Interviewer: The target is the UPF0125 protein EB048_10525 from a Gammaproteobacteria bacterium, with the sequence: MMRCAFATALVEWQGEIGLELPDGATAAEALQVARSQIEAQLAGQGVMSSKAWLASWEHAPIGIFGEACERDQILRNGDRVELYRPLAVDPKAARRARAKEAQTEKGRNPLTAKPRKR

The starting nanobody is: EVQLVESGGGLVQPGGSLRLSCAASGFTFRHYIMSWVRQAPGKGLEWIGRIWGSGFAEYNPSLQSLVTISRDNSKNTLYLQMNSLRAEDTATYYCARVFSLNNRYDYWGQGTTVTVSS

The two are predicted to dock like this:
Amino acid sequence: MMRCAFATALVEWQGEIGLELPDGATAAEALQVARSQIEAQLAGQGVMSSKAWLASWEHAPIGIFGEACERDQILRNGDRVELYRPLAVDPKAARRARAKEAQTEKGRNPLTAKPRKR
Amino acid sequence: EVQLVESGGGLVQPGGSLRLSCAASGFTFRHYIMSWVRQAPGKGLEWIGRIWGSGFAEYNPSLQSLVTISRDNSKNTLYLQMNSLRAEDTATYYCARVFSLNNRYDYWGQGTTVTVSS
């Protein structure tokens, strides 16, 4: 057994948790374990998983100590697996994420005017 | 499309052994924790155990001496070896893909029936 950490800053959950994993576990398996623990915490608070939430866990970029890695990456004891926010390749997902952040936060990305009109 | 297809069930004598197989397709098999679950006639579902992509397995303590779970990631196949079978092991045996460790499975096979009888 080895001890790793997981961290993310998704809209629905931000933080870091400890993981206990069998030796030879991959980043993909660490994500399954981490999601299980976080979903249990969120369910206790009455928060339900969304389609965007599930898609982030399955498809969003990941890394170890800030360096991108593949989900096949075999972990070592002490590794910190990170789940990053998905790239905005689905306009509906991007709009939902912005709407959620705007609902509870202010001062999100200043408008960058594109020179479309002049 | 995710598919799980169990095979290897049938009639076996008490004290006998049987190996069940589960052929997986439509997903990256080595990335997923997999489980075996069974249901005896007229009973609820009973968890047998699960196995990580690394081959590390965890078992229902009441079945641990009777079963061995293994996998061959190169063949996308999950196995259940059962030994010293008794009439009470008569059941339909399912393989399932773990969605979360909170006893959630997102895909199930059709099941294969094992009958232990003289």

Designer: All structures and binding effects here are computed predictions, not experimental measurements.

Interviewer: Numbering sequentially along each chain, suppose I33R is introduced into the binder. What happens to binding?

Designer: It is predicted to weaken. I33, in CDR1, rests against the target's Q32 and shares a backbone hydrogen bond with it. With arginine there is no reliable bound arrangement, perhaps because a long, charged side chain fits poorly where a compact, hydrophobic one sits.

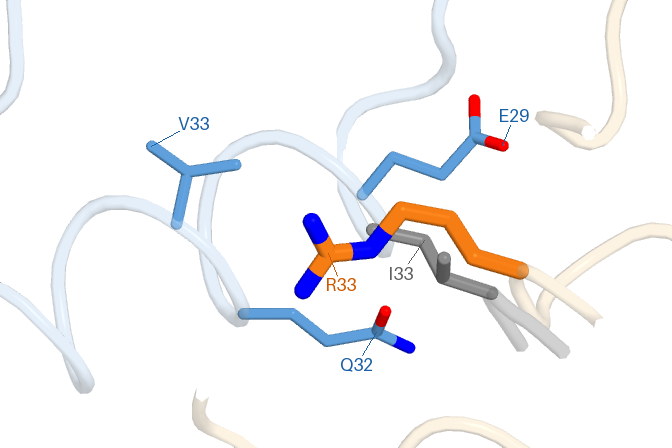
I33R is shown beside target E29, Q32 and V33, with the old side chain gray, the new one orange and target residues blue. In every panel, a dashed line is a polar contact in that particular model; some don't hold up in repeat predictions, and the text doesn't count them.

Interviewer: Is the binder improved by W52N?

Designer: It appears not; predicted binding worsens. This CDR2 tryptophan lies against target P22 and E29, and the mutant cannot be placed with confidence. Small, polar asparagine probably cannot replace the ring's broad surface.

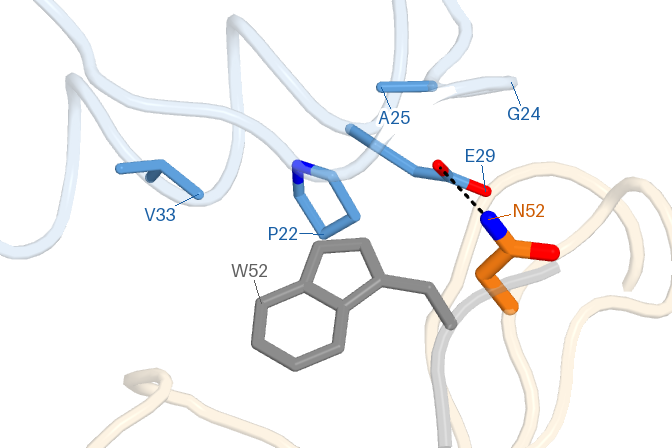
W52N is shown with target P22, A25, E29 and V33.

Interviewer: Should the Y32N mutant bind worse than the incumbent, our best design so far?

Designer: No, it is expected to bind about the same. Tyrosine and asparagine at this CDR1 position both only graze target Q32, so there seems little to lose in this pose. The starting design stays.

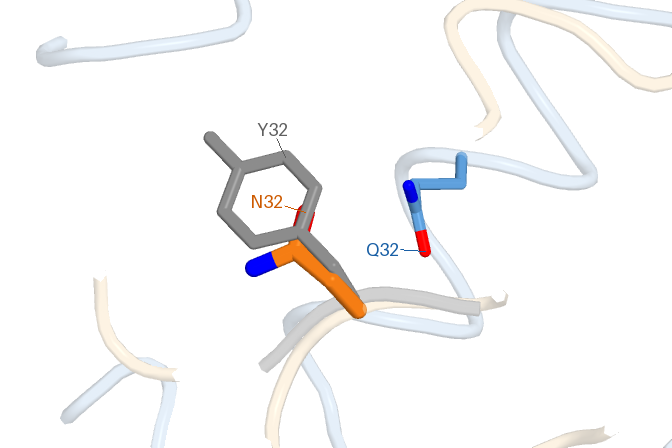
Binder change Y32N is shown beside target Q32.

Interviewer: True or false: combining R30Y, G53I and S54I would outperform the incumbent.

Designer: False, it is predicted to underperform. In the incumbent, R30 forms a salt bridge with target D72, G53 has a backbone hydrogen bond to target E29, and S54 meets target G24. The mutant has no dependable pose. Losing the charge pair or crowding CDR2 could each be responsible.

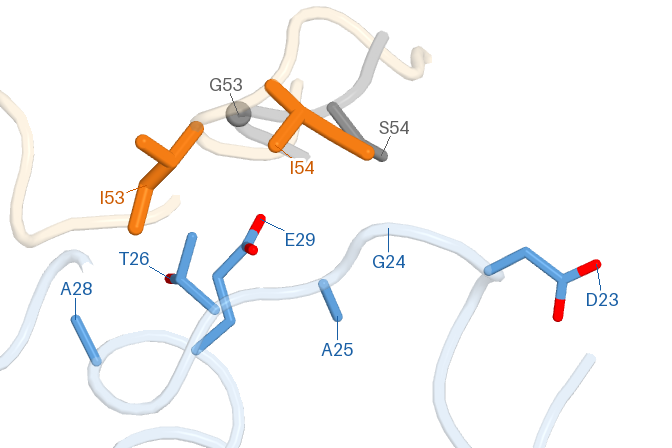
S54I and G53I are shown near target G24, T26 and E29.

Interviewer: Suppose Y32D, W52L and S100T go in together. What happens?

Designer: Binding is expected to weaken, and no convincing complex emerges. The binder's Y32 and S100 only brush target Q32 and S36, respectively, so losing the tryptophan's packing is the natural suspect, as with W52N. The new negative charge could also contribute.

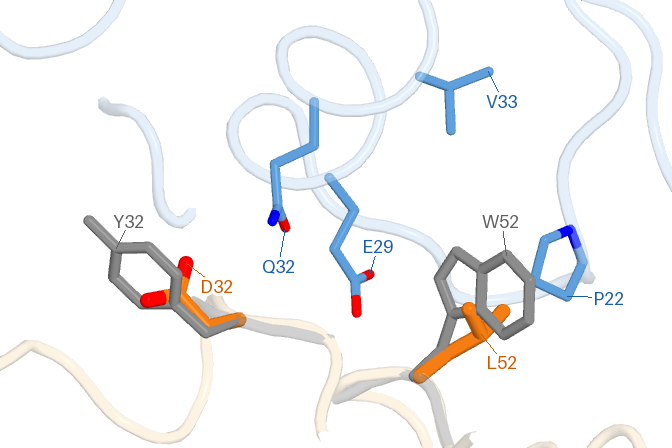
W52L and Y32D are laid onto the earlier design's pose, beside target P22, E29, Q32 and V33.

Interviewer: Does N102M improve the binder?

Designer: It appears not; predicted binding hardly moves. Neither side chain at this CDR3 position keeps in contact with the target, so methionine's hydrophobic surface presumably goes unused.

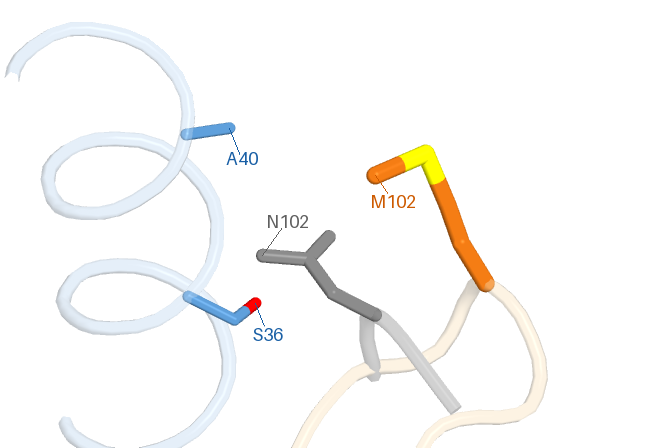
N102M is shown with target S36 and A40.

Interviewer: In deciding what to keep, should we expect G53S, S54R and R104N together to bind worse?

Designer: No, the mutant is predicted to bind better, and it becomes the incumbent. The pose shifts, with S53 retaining the backbone hydrogen bond to target E29. R54 keeps the contact with target G24 and also reaches I74, while binder position 104 has no stable partner before or after. Arginine's reach is a plausible explanation, but the three changes share the credit.

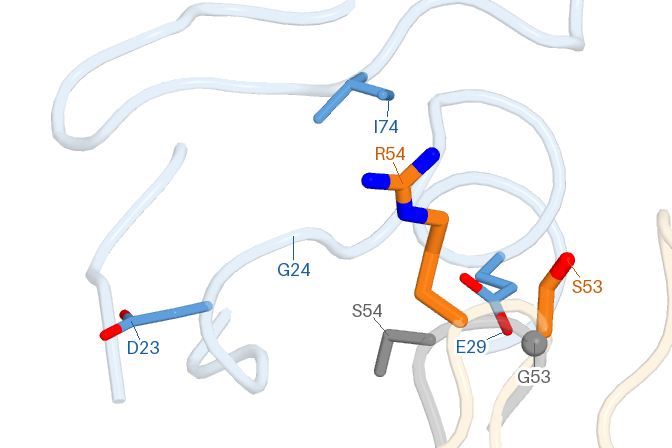
S54R and G53S are shown with target G24, E29 and I74.

Interviewer: True or false: H31E, R54S and N104D together would beat this new incumbent.

Designer: False, modelled binding is worse. In a shifted pose, E31 still touches target A28 but loses histidine's hydrogen bond to D72, an acid that may repel it. S54 gives up target I74, and D104 has no lasting contact. The binder's I33 gains packing against target E29, apparently too little to compensate.

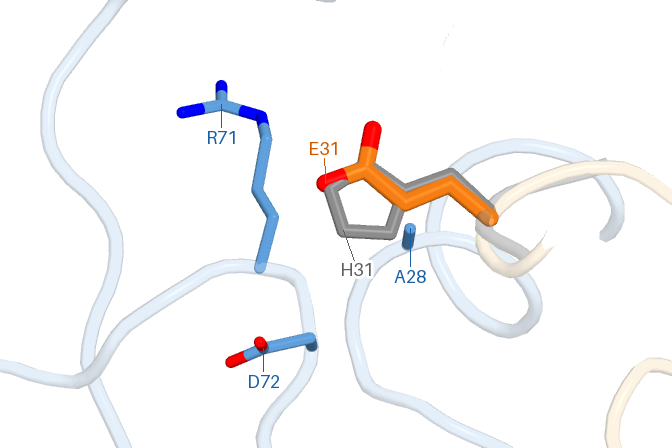
H31E is shown with target A28, R71 and D72, the old binder laid onto the new pose.

Interviewer: What would happen with H31W, F56K and F99L?

Designer: Binding would probably weaken, by the prediction. W31 keeps the contacts with target A28 and D72 and adds R71, and K56 still meets target P22. In CDR3, however, F99 lies against target R35 and L54. Leucine loses that packing, and its backbone hydrogen bond goes to target S36 instead of R35 as the pose moves. That loss may matter, though it is not isolated.

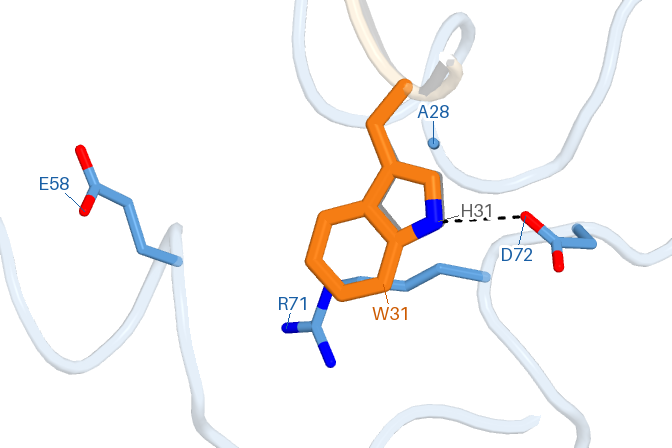
H31W is shown with target A28, R71 and D72, the old binder overlaid on the new pose.

Interviewer: Is the binder improved by S53D?

Designer: It appears not; predicted binding is far worse. S53 has a backbone hydrogen bond to target E29, so aspartate would put one negative charge beside another. That repulsion likely explains why the mutant finds no reliable pose.

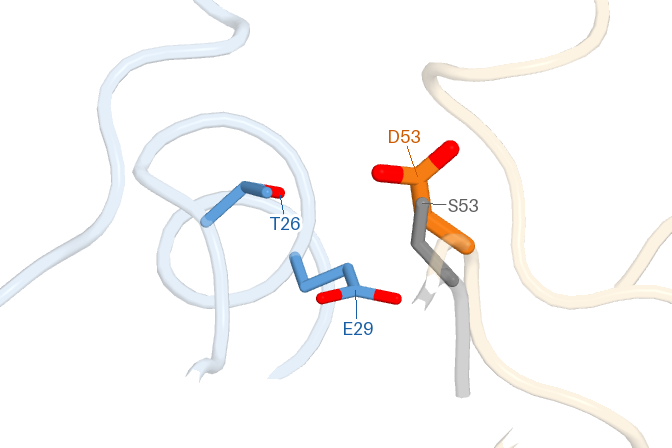
S53D is shown beside target T26 and E29.

Interviewer: Should a mutant with R54H, F99D and L101M bind worse than the incumbent?

Designer: Yes, it is predicted to be worse. H54 keeps target G24 and I74 and adds a hydrogen bond to the G24 backbone, while M101 touches target V33 as leucine does. D99 trades aromatic packing for a salt bridge with target R35, its backbone bond moving to S36. The shifted pose also adds CDR1 contacts with target D72, R71 and E58. With so many gains, the contacts do not readily explain the result, although the missing ring may count.

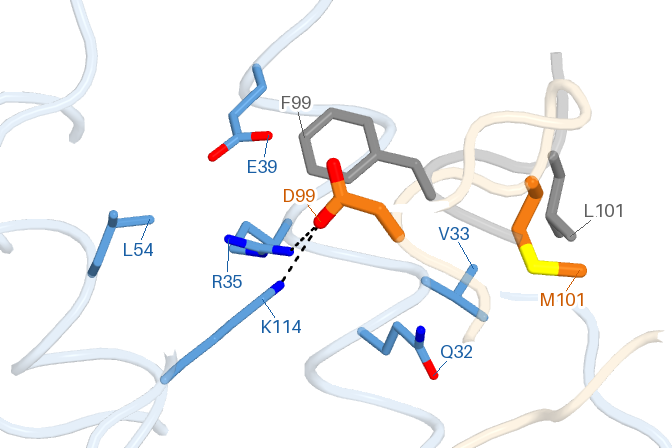
F99D and L101M are shown with target V33, R35, E39 and L54.

Interviewer: True or false: N104D alone would outperform the incumbent.

Designer: True, predicted binding improves, and the change is carried forward. Neither residue holds a steady target contact, so the effect seems indirect. The pose shifts, bringing binder H31 against target R71, and binder framework residues L45 and W108 against target A113 and P115. The same change sits in the weaker mutant with H31E and R54S, so a group can conceal a helpful member.

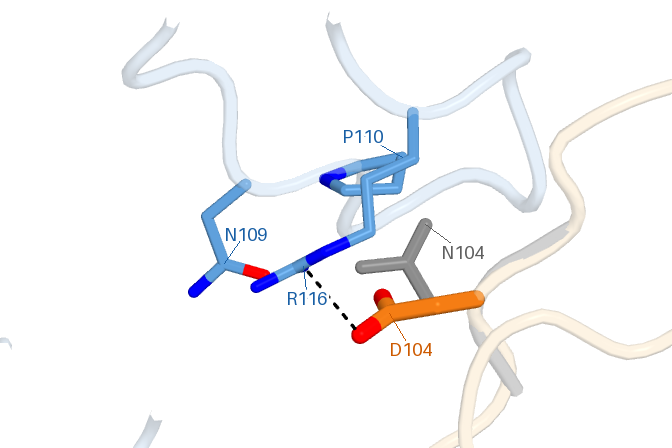
N104D is shown with target N109, P110 and R116, the old binder laid onto the new pose.

Interviewer: Suppose I33L, R54Y and F56A are introduced. What follows?

Designer: Binding is expected to weaken greatly, with no trustworthy pose. The incumbent's I33 sits against target E29 and Q32, its R54 against I74, and its F56 against P22. The mutant alters the branching of the first, swaps the second for a rigid ring and truncates the third. Any of these could spoil the fit.

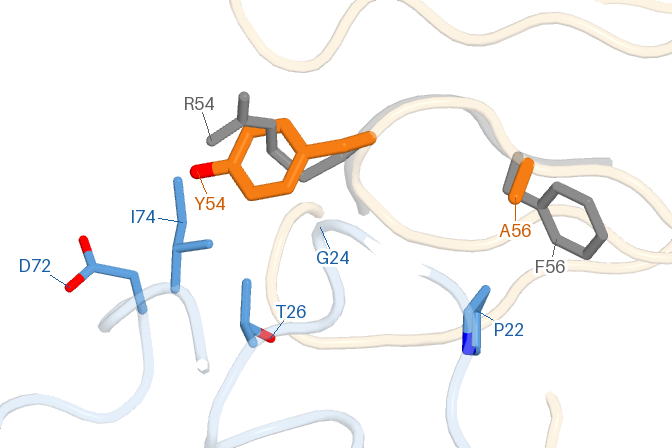
R54Y and F56A are shown near target P22, G24 and I74.

Interviewer: Do H31W, F99L and D104N together improve the binder?

Designer: It appears not; computed binding worsens. W31 only reproduces histidine's contacts, and L99 again loses the packing on target R35, with its backbone bond going to S36. D104N undoes a favorable change, and in the altered pose binder L45 leaves target A113. The tryptophan cannot be judged separately.

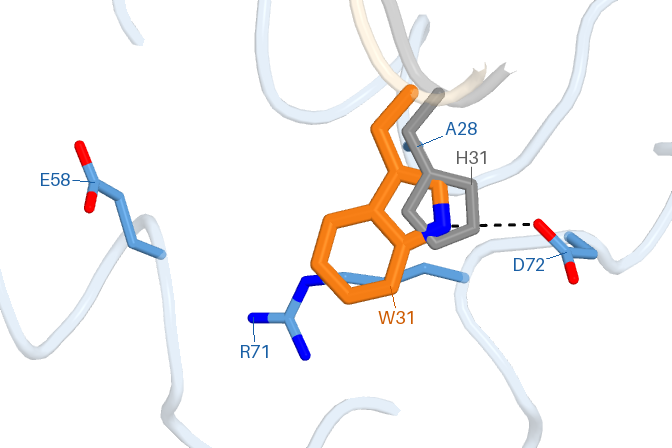
H31W is shown among target A28, E58, R71 and D72.

Interviewer: Should the F99Y mutant bind worse than the incumbent?

Designer: No, it is predicted to bind far better, and it takes over as the incumbent. Phenylalanine has packing and a backbone hydrogen bond with target R35. Tyrosine instead lies against S36 and E39 on a target helix, with a backbone bond to S36 and a hydrogen bond to E39. Keeping the ring while adding a hydroxyl plausibly suits that glutamate. As the pose adjusts, binder Y32 and L101 gain packing on target Q32 and V33, and the framework contacts with target A113 and P115 disappear, which suggests they are dispensable.

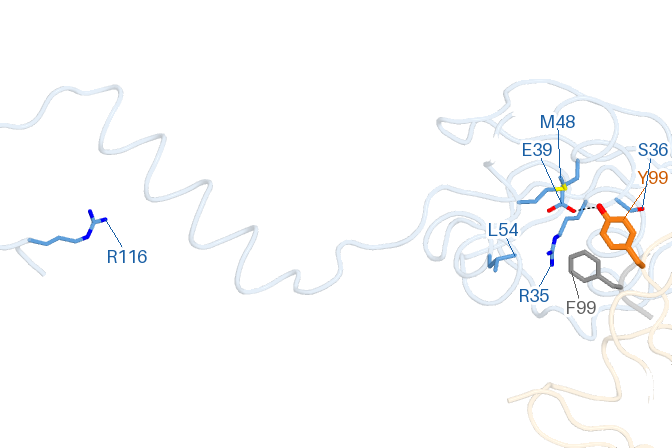
F99Y is shown with target R35, S36, E39 and M48.

Interviewer: True or false: F56L would outperform that design.

Designer: False, the two are predicted to tie, so F56 stays. Both side chains rest on target P22, suggesting that leucine offers enough hydrophobic surface. Nearby, binder S53 exchanges packing against target E29 for a hydrogen bond.

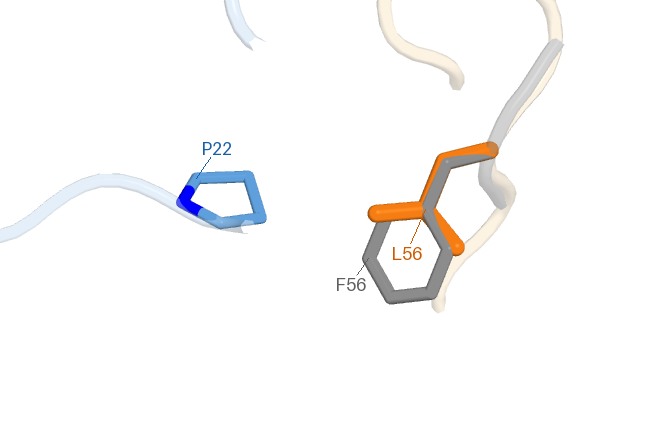
F56L is shown beside target P22, the old binder laid onto the new pose.

Interviewer: What would H31W, R54S and Y99I do to binding?

Designer: They are predicted to weaken it sharply. I99 merely skims target Q32 and R35, losing tyrosine's hold on S36 and E39. S54 touches target G24 in place of T26 and I74. W31 packs against target A28, R71 and D72 and gains a backbone bond to Q32, but loses the hydrogen bond to D72. In the shifted pose, binder Y32 also loses its bond to target E58. Removing the tyrosine is probably costly, but the losses span all three loops.

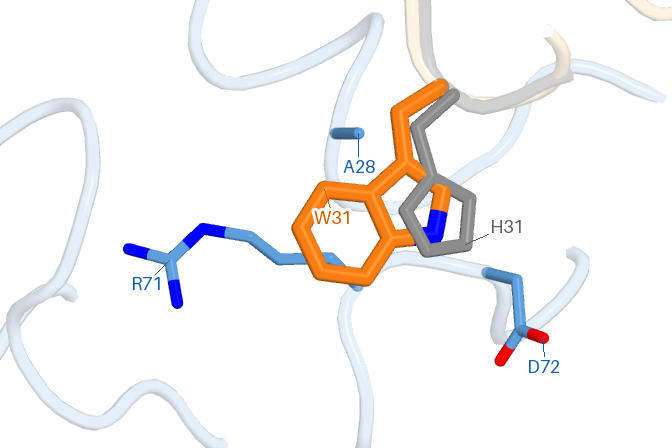
H31W is shown near target A28, R71 and D72, the old binder superimposed on the new pose.

Interviewer: Is the binder improved by T28N, I33L and R54G?

Designer: It appears not; modelled binding is far worse. N28 loses a faint contact with target E58. L33 keeps target E29 and the backbone bond to Q32, but no longer packs against Q32. G54 has no side chain to reach target T26 and I74, and binder Y99 slides from target S36 toward R35. Both mutants that combine I33L with loss of R54 fare very poorly, so those effects remain entangled.

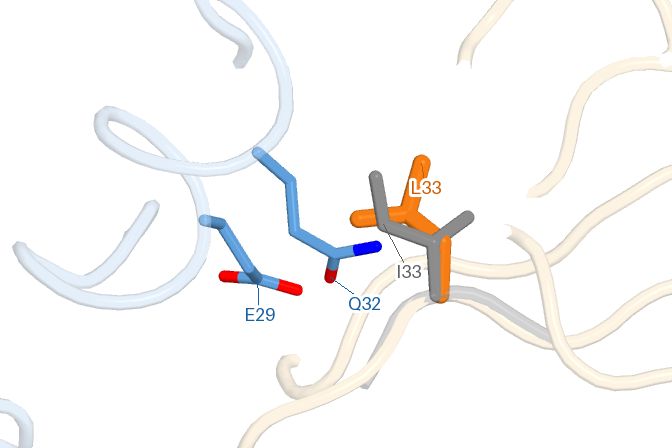
I33L is shown with target E29 and Q32, the old binder laid onto the new pose.

Interviewer: Which design comes out best overall?

Designer: The one carrying G53S, S54R, F99Y and R104D, which is predicted to bind far better than the start, with a confidently modelled interface: EVQLVESGGGLVQPGGSLRLSCAASGFTFRHYIMSWVRQAPGKGLEWIGRIWSRGFAEYNPSLQSLVTISRDNSKNTLYLQMNSLRAEDTATYYCARVYSLNNDYDYWGQGTTVTVSS

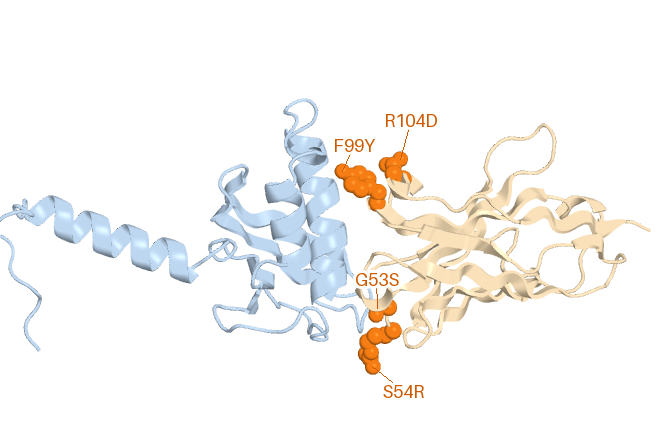
The whole final complex is shown with the target pale blue, the binder pale orange and the side chains that differ from the start as orange spheres.

Interviewer: What does this target want from a binder?

Designer: In CDR3, the predictions favor tyrosine at 99, lying against target S36 and E39 and hydrogen bonding to the glutamate. Beside it, V98 makes a backbone bond to target Q32 and L101 covers target V33. Aspartate is preferred to asparagine at 104, although no direct contact explains why.

In CDR2, they favor a broad tryptophan at 52, spanning target L21, P22, A25, E29 and V33, and a small, uncharged residue at 53. Arginine at 54 reaches target T26 and I74, though its support comes only from grouped changes. Phenylalanine or leucine serves at 56.

In CDR1, the favored design offers R30 and H31 as salt-bridge and hydrogen-bond partners for target D72, Y32 for target E58, and a compact, hydrophobic I33 against target E29 and Q32.

The predictions argue against an acid at binder position 53, arginine at 33 and a small polar residue at 52, and, less directly, against an acid at 31, shortening 54 or removing the ring at 99.